Biochemist: The target is the broad specificity phosphatase PhoE from Actinomycetes, and the binder is a 68-residue minibinder.

Target: MTAQVTLVTPATSWEAPSAVLGADGPLDEAGRKAAGEAGAPRADRTWCGPEVRCRETAEALGVPGTAVAELAGWDLGEWRGRTRADLAAECPGDLEAWLTDPDAAPHGGESLTGLLARTGRWLDTVPAGHTVAVTDQALVRAAVVSALSLPARSFWLLDAAPLSATVLTARDGQWHLRCGSPSGDGS

Starting binder: SKEKIDELLKDIEKALDMRLIEFYEEILAVLKKKIKETDDEERRRRYKRIYKEERRRYEKLLKKTGLQ

Computed backbone of the complex, before any changes:
Amino acid sequence: MTAQVTLVTPATSWEAPSAVLGADGPLDEAGRKAAGEAGAPRADRTWCGPEVRCRETAEALGVPGTAVAELAGWDLGEWRGRTRADLAAECPGDLEAWLTDPDAAPHGGESLTGLLARTGRWLDTVPAGHTVAVTDQALVRAAVVSALSLPARSFWLLDAAPLSATVLTARDGQWHLRCGSPSGDGS
Amino acid sequence: SKEKIDELLKDIEKALDMRLIEFYEEILAVLKKKIKETDDEERRRRYKRIYKEERRRYEKLLKKTGLQ
């Protein structure tokens, strides 16, 4: 069985001014323009996370997709809407635990281990063919860590810019990360 | 080979330590600003205590990574 997943991060939104954790909202004008100009990758099916920013990005790309609960971003519990700077001033020990202990959930939401497990279960459900999924950058980072069986803390070494594409391919029961984009493809 | 895997794991650990150093630098900068800006004496004293503790952890991490 051969499967390919292209994970696309959302375009920029009004609610993503610097460092606000878990913010969601409509795309800003620059983000909507960038998504419209980027265009849609070809796929057999298109899914998206349930967040407004994911749904609007998929629409702007021209691939309105089915919302999938398992593609939700990181459940950051009580930290949603706060900044990392505020958390650093108020509870630096909790913030440190979050960055260093994959099982910690100081916010009352999902631990990193929990996010990785949820993402891995979703990867196990991906059918043969090409799936495009518009989903939060945390989910994309988790997908790479889970797909490649990396140590959980490797999550913190991964970045996913807005509207970036990350390609995972499954062959013989094993996921591979495809590095390097062909010129002008954006896949 | 086991030797190549061990080298890769050391490189990953070093990269994670560098990211933690960046985290401490951010914490210290935020606390320094809060200490300067707050008018509440009880809160300022609390921020100073936290700053001192976080600075000690930061310096320990710098020493571990060979940046001291």

Where do they meet?

Structural biologist: At a mostly helical site, spanning target residues Arg84 to Thr100 and Pro151 to Leu157. All structures and effects on binding here are computed predictions, not laboratory measurements.

Biochemist: Each mutant builds on the incumbent, the best design so far. What does Phe23→His do, in binder helix 1?

Structural biologist: It ranks worse. Phe23 rests against the target's Leu95, Glu96 and Leu99, and with histidine the complex cannot be placed reliably. The smaller, polar ring probably suits those leucines poorly.

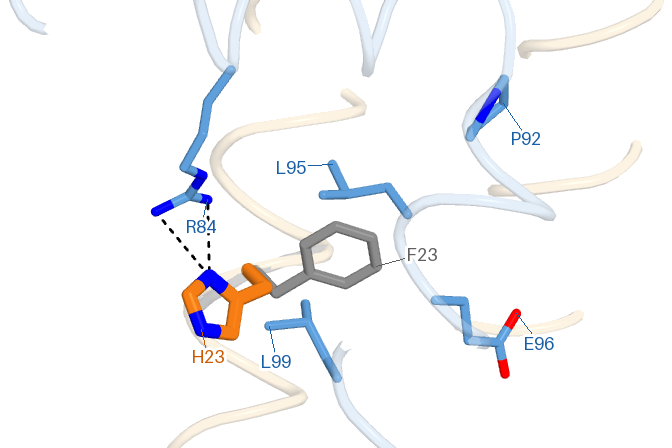
Phe23→His near target Leu95, Glu96 and Leu99, with the old side chain gray, the new one orange and target residues blue. Here and below, any dashes link polar atoms that lie close in one sampled model; the text goes by what most predictions agree on, which may be fewer bonds.

Biochemist: And Glu54→Phe, in helix 2?

Structural biologist: Predicted affinity increases greatly, making this the incumbent. Glu54 touches the target's Pro92 but puts a negative charge beside its Glu96. Phenylalanine lies against both, probably relieving repulsion while adding nonpolar contact. Binder Val30 also gains contact with target Ala88.

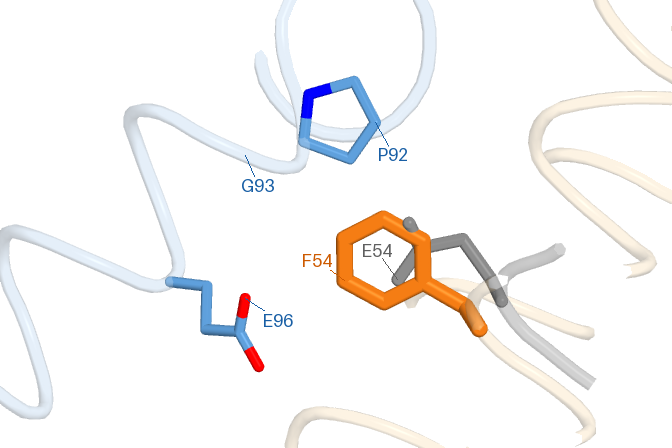
Glu54→Phe with target Pro92, Gly93 and Glu96.

Biochemist: What about Leu16→Gly, in helix 1?

Structural biologist: That ranks far worse. Leu16 nestles against the target's Arg153 and Leu157, while the glycine mutant has no dependable binding arrangement. Losing the side chain removes that packing and may loosen the helix.

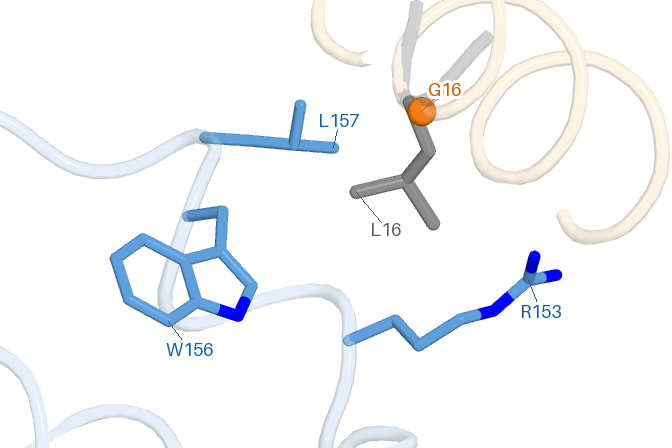
Leu16→Gly with target Arg153, Trp156 and Leu157.

Biochemist: How does Arg57→Tyr fare, in helix 2?

Structural biologist: By the model, it is much less likely to bind. Arg57 lies along the target's Glu96 and forms a salt bridge with it. Neutral tyrosine cannot replace that charge pairing, which may explain why the mutant's placement becomes uncertain.

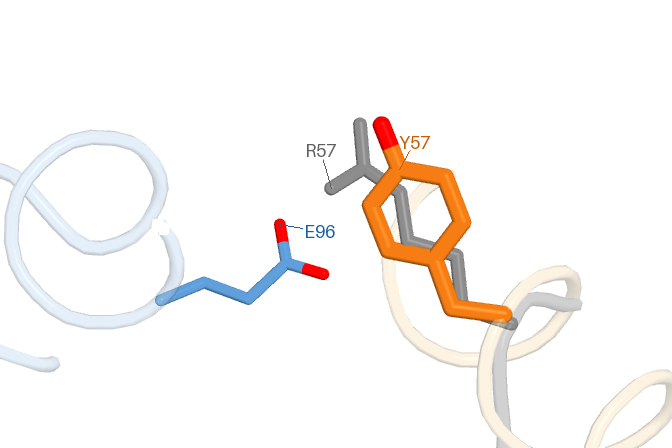
Arg57→Tyr with target Glu96.

Biochemist: Suppose the substitution is Leu16→Gln?

Structural biologist: Predicted affinity decreases. Glutamine trades the packing against Arg153 and Leu157 for a hydrogen bond to the target's Leu99 backbone. Binder Ile12 now reaches Leu157, and binder Arg19 leans against Trp156, but these gains apparently don't compensate. Both substitutions at 16 suggest a need for hydrophobic bulk.

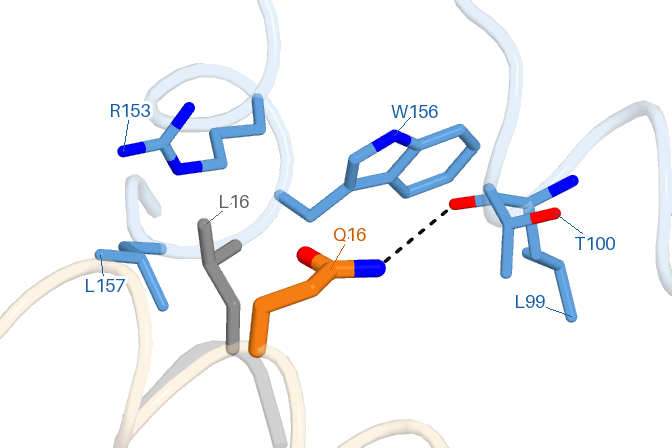
Leu16→Gln with target Leu99, Arg153 and Leu157.

Biochemist: And Phe23→Lys?

Structural biologist: It ranks far worse, and the model cannot settle how it docks. A flexible, charged chain is presumably a poor substitute for a ring against Leu95 and Leu99, even with Glu96 nearby.

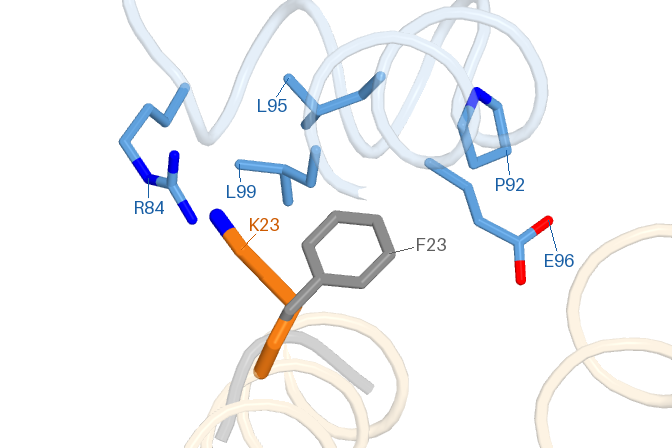
Phe23→Lys, overlaid on the earlier design's pose, with target Leu95, Glu96 and Leu99.

Biochemist: What happens with Val30→Pro, in helix 1?

Structural biologist: Predicted affinity decreases sharply. Valine covers the target's Ala85 and Ala88, whereas proline keeps no consistent contact. Lacking a backbone amide hydrogen, proline may also distort the helix.

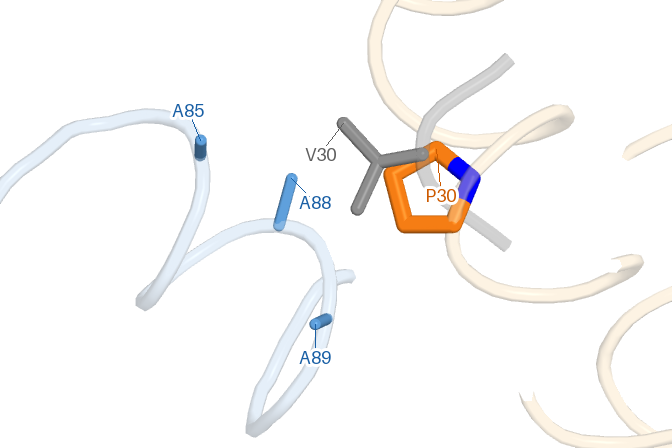
Val30→Pro with target Ala85, Ala88 and Ala89.

Biochemist: How about Phe54→Tyr?

Structural biologist: It ranks worse, so phenylalanine stays. Tyrosine keeps the Pro92 contact and hydrogen-bonds to the target's Glu96 and Gly93 backbone, but packing against Glu96 goes, as does binder Val30's contact with Ala88. The new bonds may not repay the cost of taking a hydroxyl out of water.

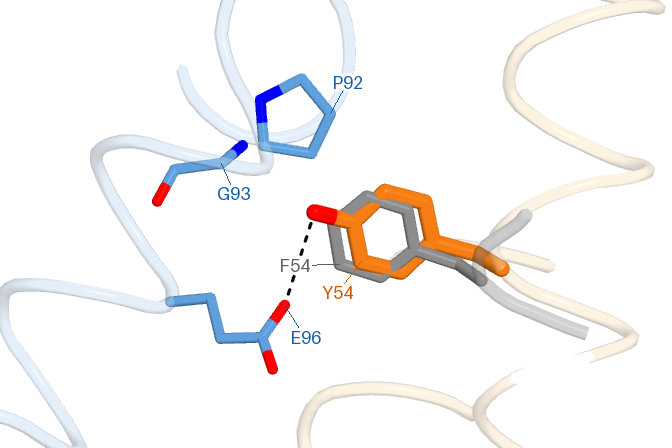
Phe54→Tyr with target Pro92, Gly93 and Glu96.

Biochemist: And Val30→Ile?

Structural biologist: This mutant is more likely to bind, by the model, and becomes the incumbent. Isoleucine touches the same Ala85 and Ala88. Its extra carbon plausibly fills the space over these small side chains more snugly.

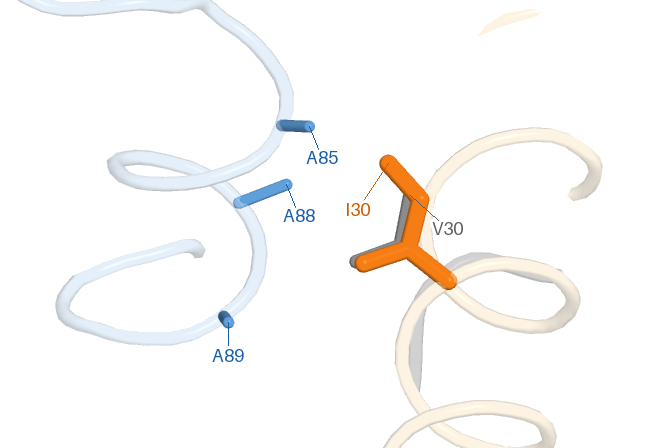
Val30→Ile with target Ala85, Ala88 and Ala89.

Biochemist: What does Arg46→His do, in helix 2?

Structural biologist: The ranking is about the same, and arginine stays. Arg46 hydrogen-bonds to the backbone of the target's Ala89 and Glu90, while histidine makes no lasting contact. Those bonds seem to contribute little.

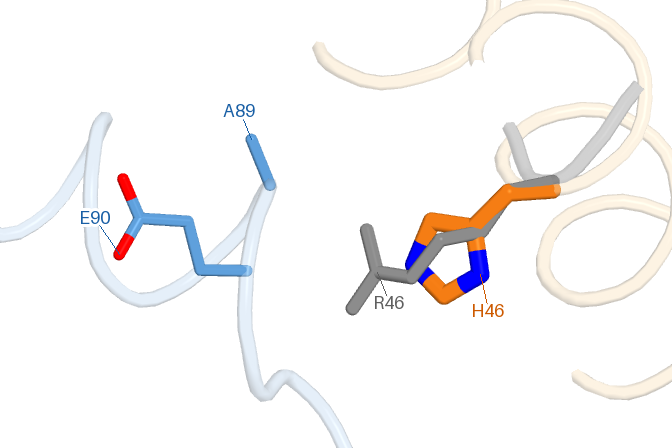
Arg46→His with target Ala89 and Glu90.

Biochemist: And Ile50→Asn, a turn along that helix?

Structural biologist: It ranks better and is carried forward. Both side chains touch the target's Pro92, but the neighbors change. Binder Arg46 swaps its bond to the Glu90 backbone for a salt bridge with that residue, and binder Tyr47 now touches and hydrogen-bonds to Glu90. The benefit may therefore be indirect.

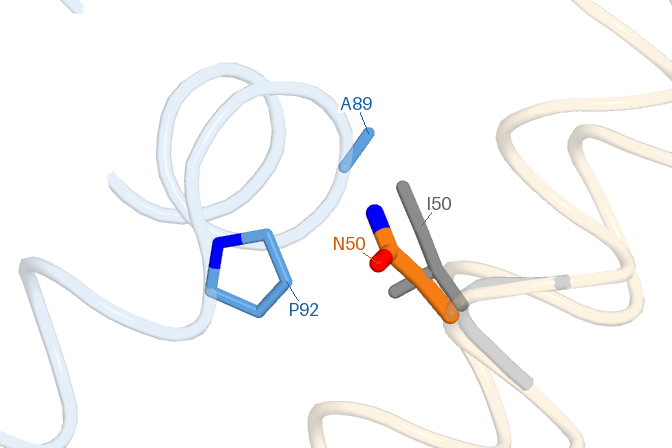
Ile50→Asn with target Ala89 and Pro92.

Biochemist: What of Lys33→Glu, in helix 1?

Structural biologist: Predicted affinity is essentially unchanged, so the incumbent stands. Neither side chain engages the target consistently, which probably explains why reversing the charge matters so little.

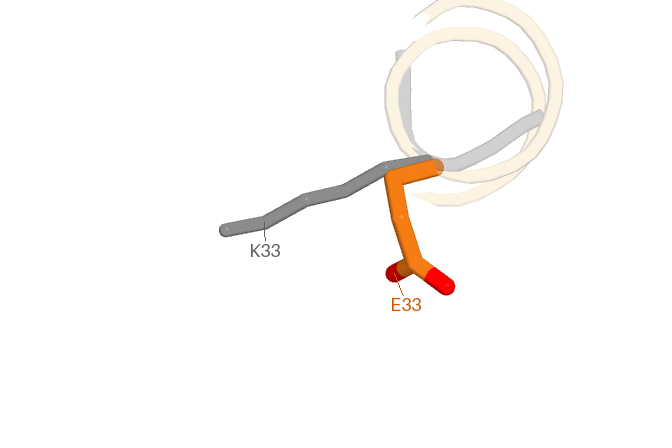
Lys33→Glu, with no target residue near enough to draw.

Biochemist: And next door, Lys34→Arg?

Structural biologist: It ranks about level, and lysine is kept. Arginine preserves the contact with the target's Ala89 and adds a salt bridge to its Asp86. Ion pairs exposed to water often yield little, which may apply here.

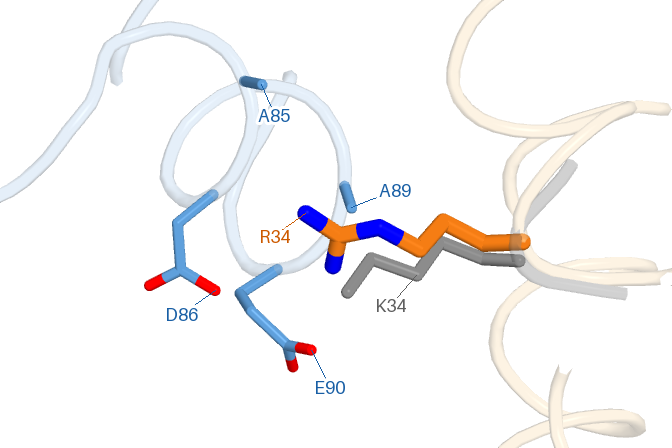
Lys34→Arg with target Asp86 and Ala89.

Biochemist: How does Ile27→Val/Leu31→Asn fare, in helix 1?

Structural biologist: Predicted affinity increases, giving a new incumbent. Position 27 keeps the target's Pro92 but gives up Ala88. Position 31 exchanges packing against Ala89 for a hydrogen bond to the Ala88 backbone, and binder Asn50 bonds to the Ala89 backbone. Meanwhile binder Tyr47 and Arg57 lose their packing against Glu90 and Glu96, respectively. The backbone bonds may outweigh the losses, but neither substitution can be credited alone.

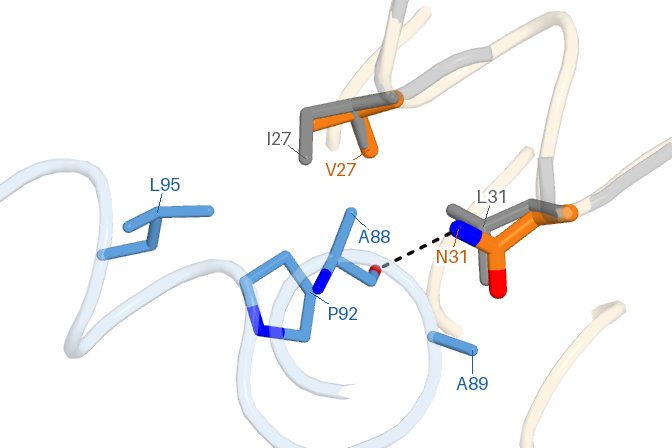
Ile27→Val/Leu31→Asn with target Ala88, Ala89 and Pro92.

Biochemist: And Phe23→Arg?

Structural biologist: By the model, it is far less likely to bind. The binder shifts, and arginine keeps Leu99 but leaves Leu95 and Glu96, lying against the target's like-charged Arg84. Repulsion may contribute, though histidine and lysine point to the loss of the nonpolar ring as the shared problem.

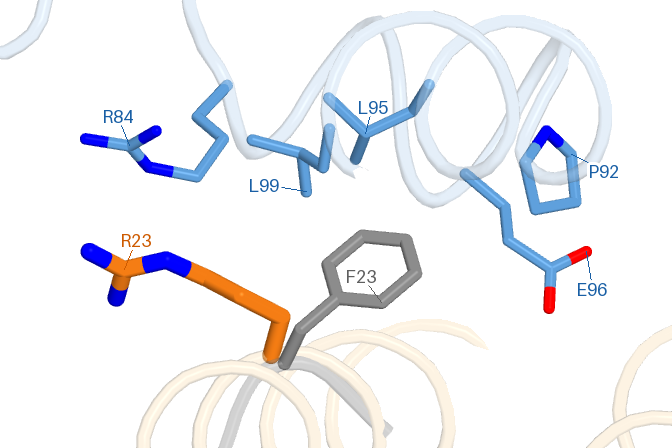
Phe23→Arg with target Arg84, Leu95 and Leu99.

Biochemist: Which design is best overall?

Structural biologist: The one carrying Ile27→Val/Val30→Ile/Leu31→Asn/Ile50→Asn/Glu54→Phe. It ranks far better than the start, and its interface is predicted with confidence.

Final binder: SKEKIDELLKDIEKALDMRLIEFYEEVLAINKKKIKETDDEERRRRYKRNYKEFRRRYEKLLKKTGLQ

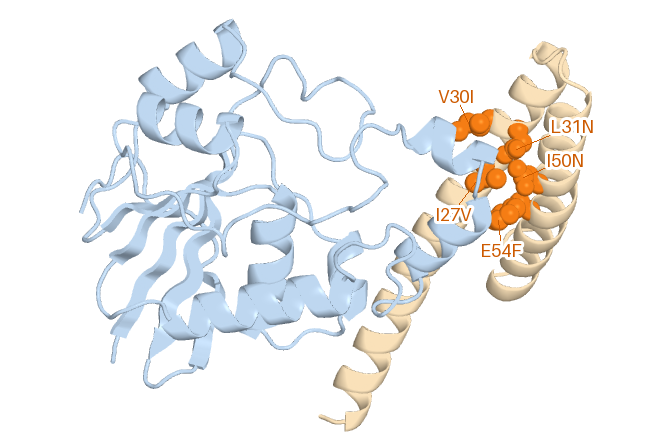
The final complex, with the target pale blue, the binder pale orange and side chains that differ from the start as orange spheres.

Biochemist: So what does this target want from a binder?

Structural biologist: The predictions favor hydrophobic anchors: leucine at binder position 16 against Arg153 and Leu157, phenylalanine at 23 against Leu95 and Leu99, isoleucine at 30 over Ala85 and Ala88, and phenylalanine at 54 against Pro92. They also favor arginine at 57, paired with the target's Glu96, and asparagine at 50 and 31, bonded to the target's backbone, though Asn31 is supported only together with Val27.

Binder positions 33, 34 and 46 look tolerant. The predictions argue against polar or charged replacements at 23, glycine or glutamine at 16, proline at 30, tyrosine at 54 or 57, and a negative charge at 54 beside Glu96. An added hydrogen bond or salt bridge does not by itself raise predicted affinity, especially when it costs nonpolar packing at an anchor.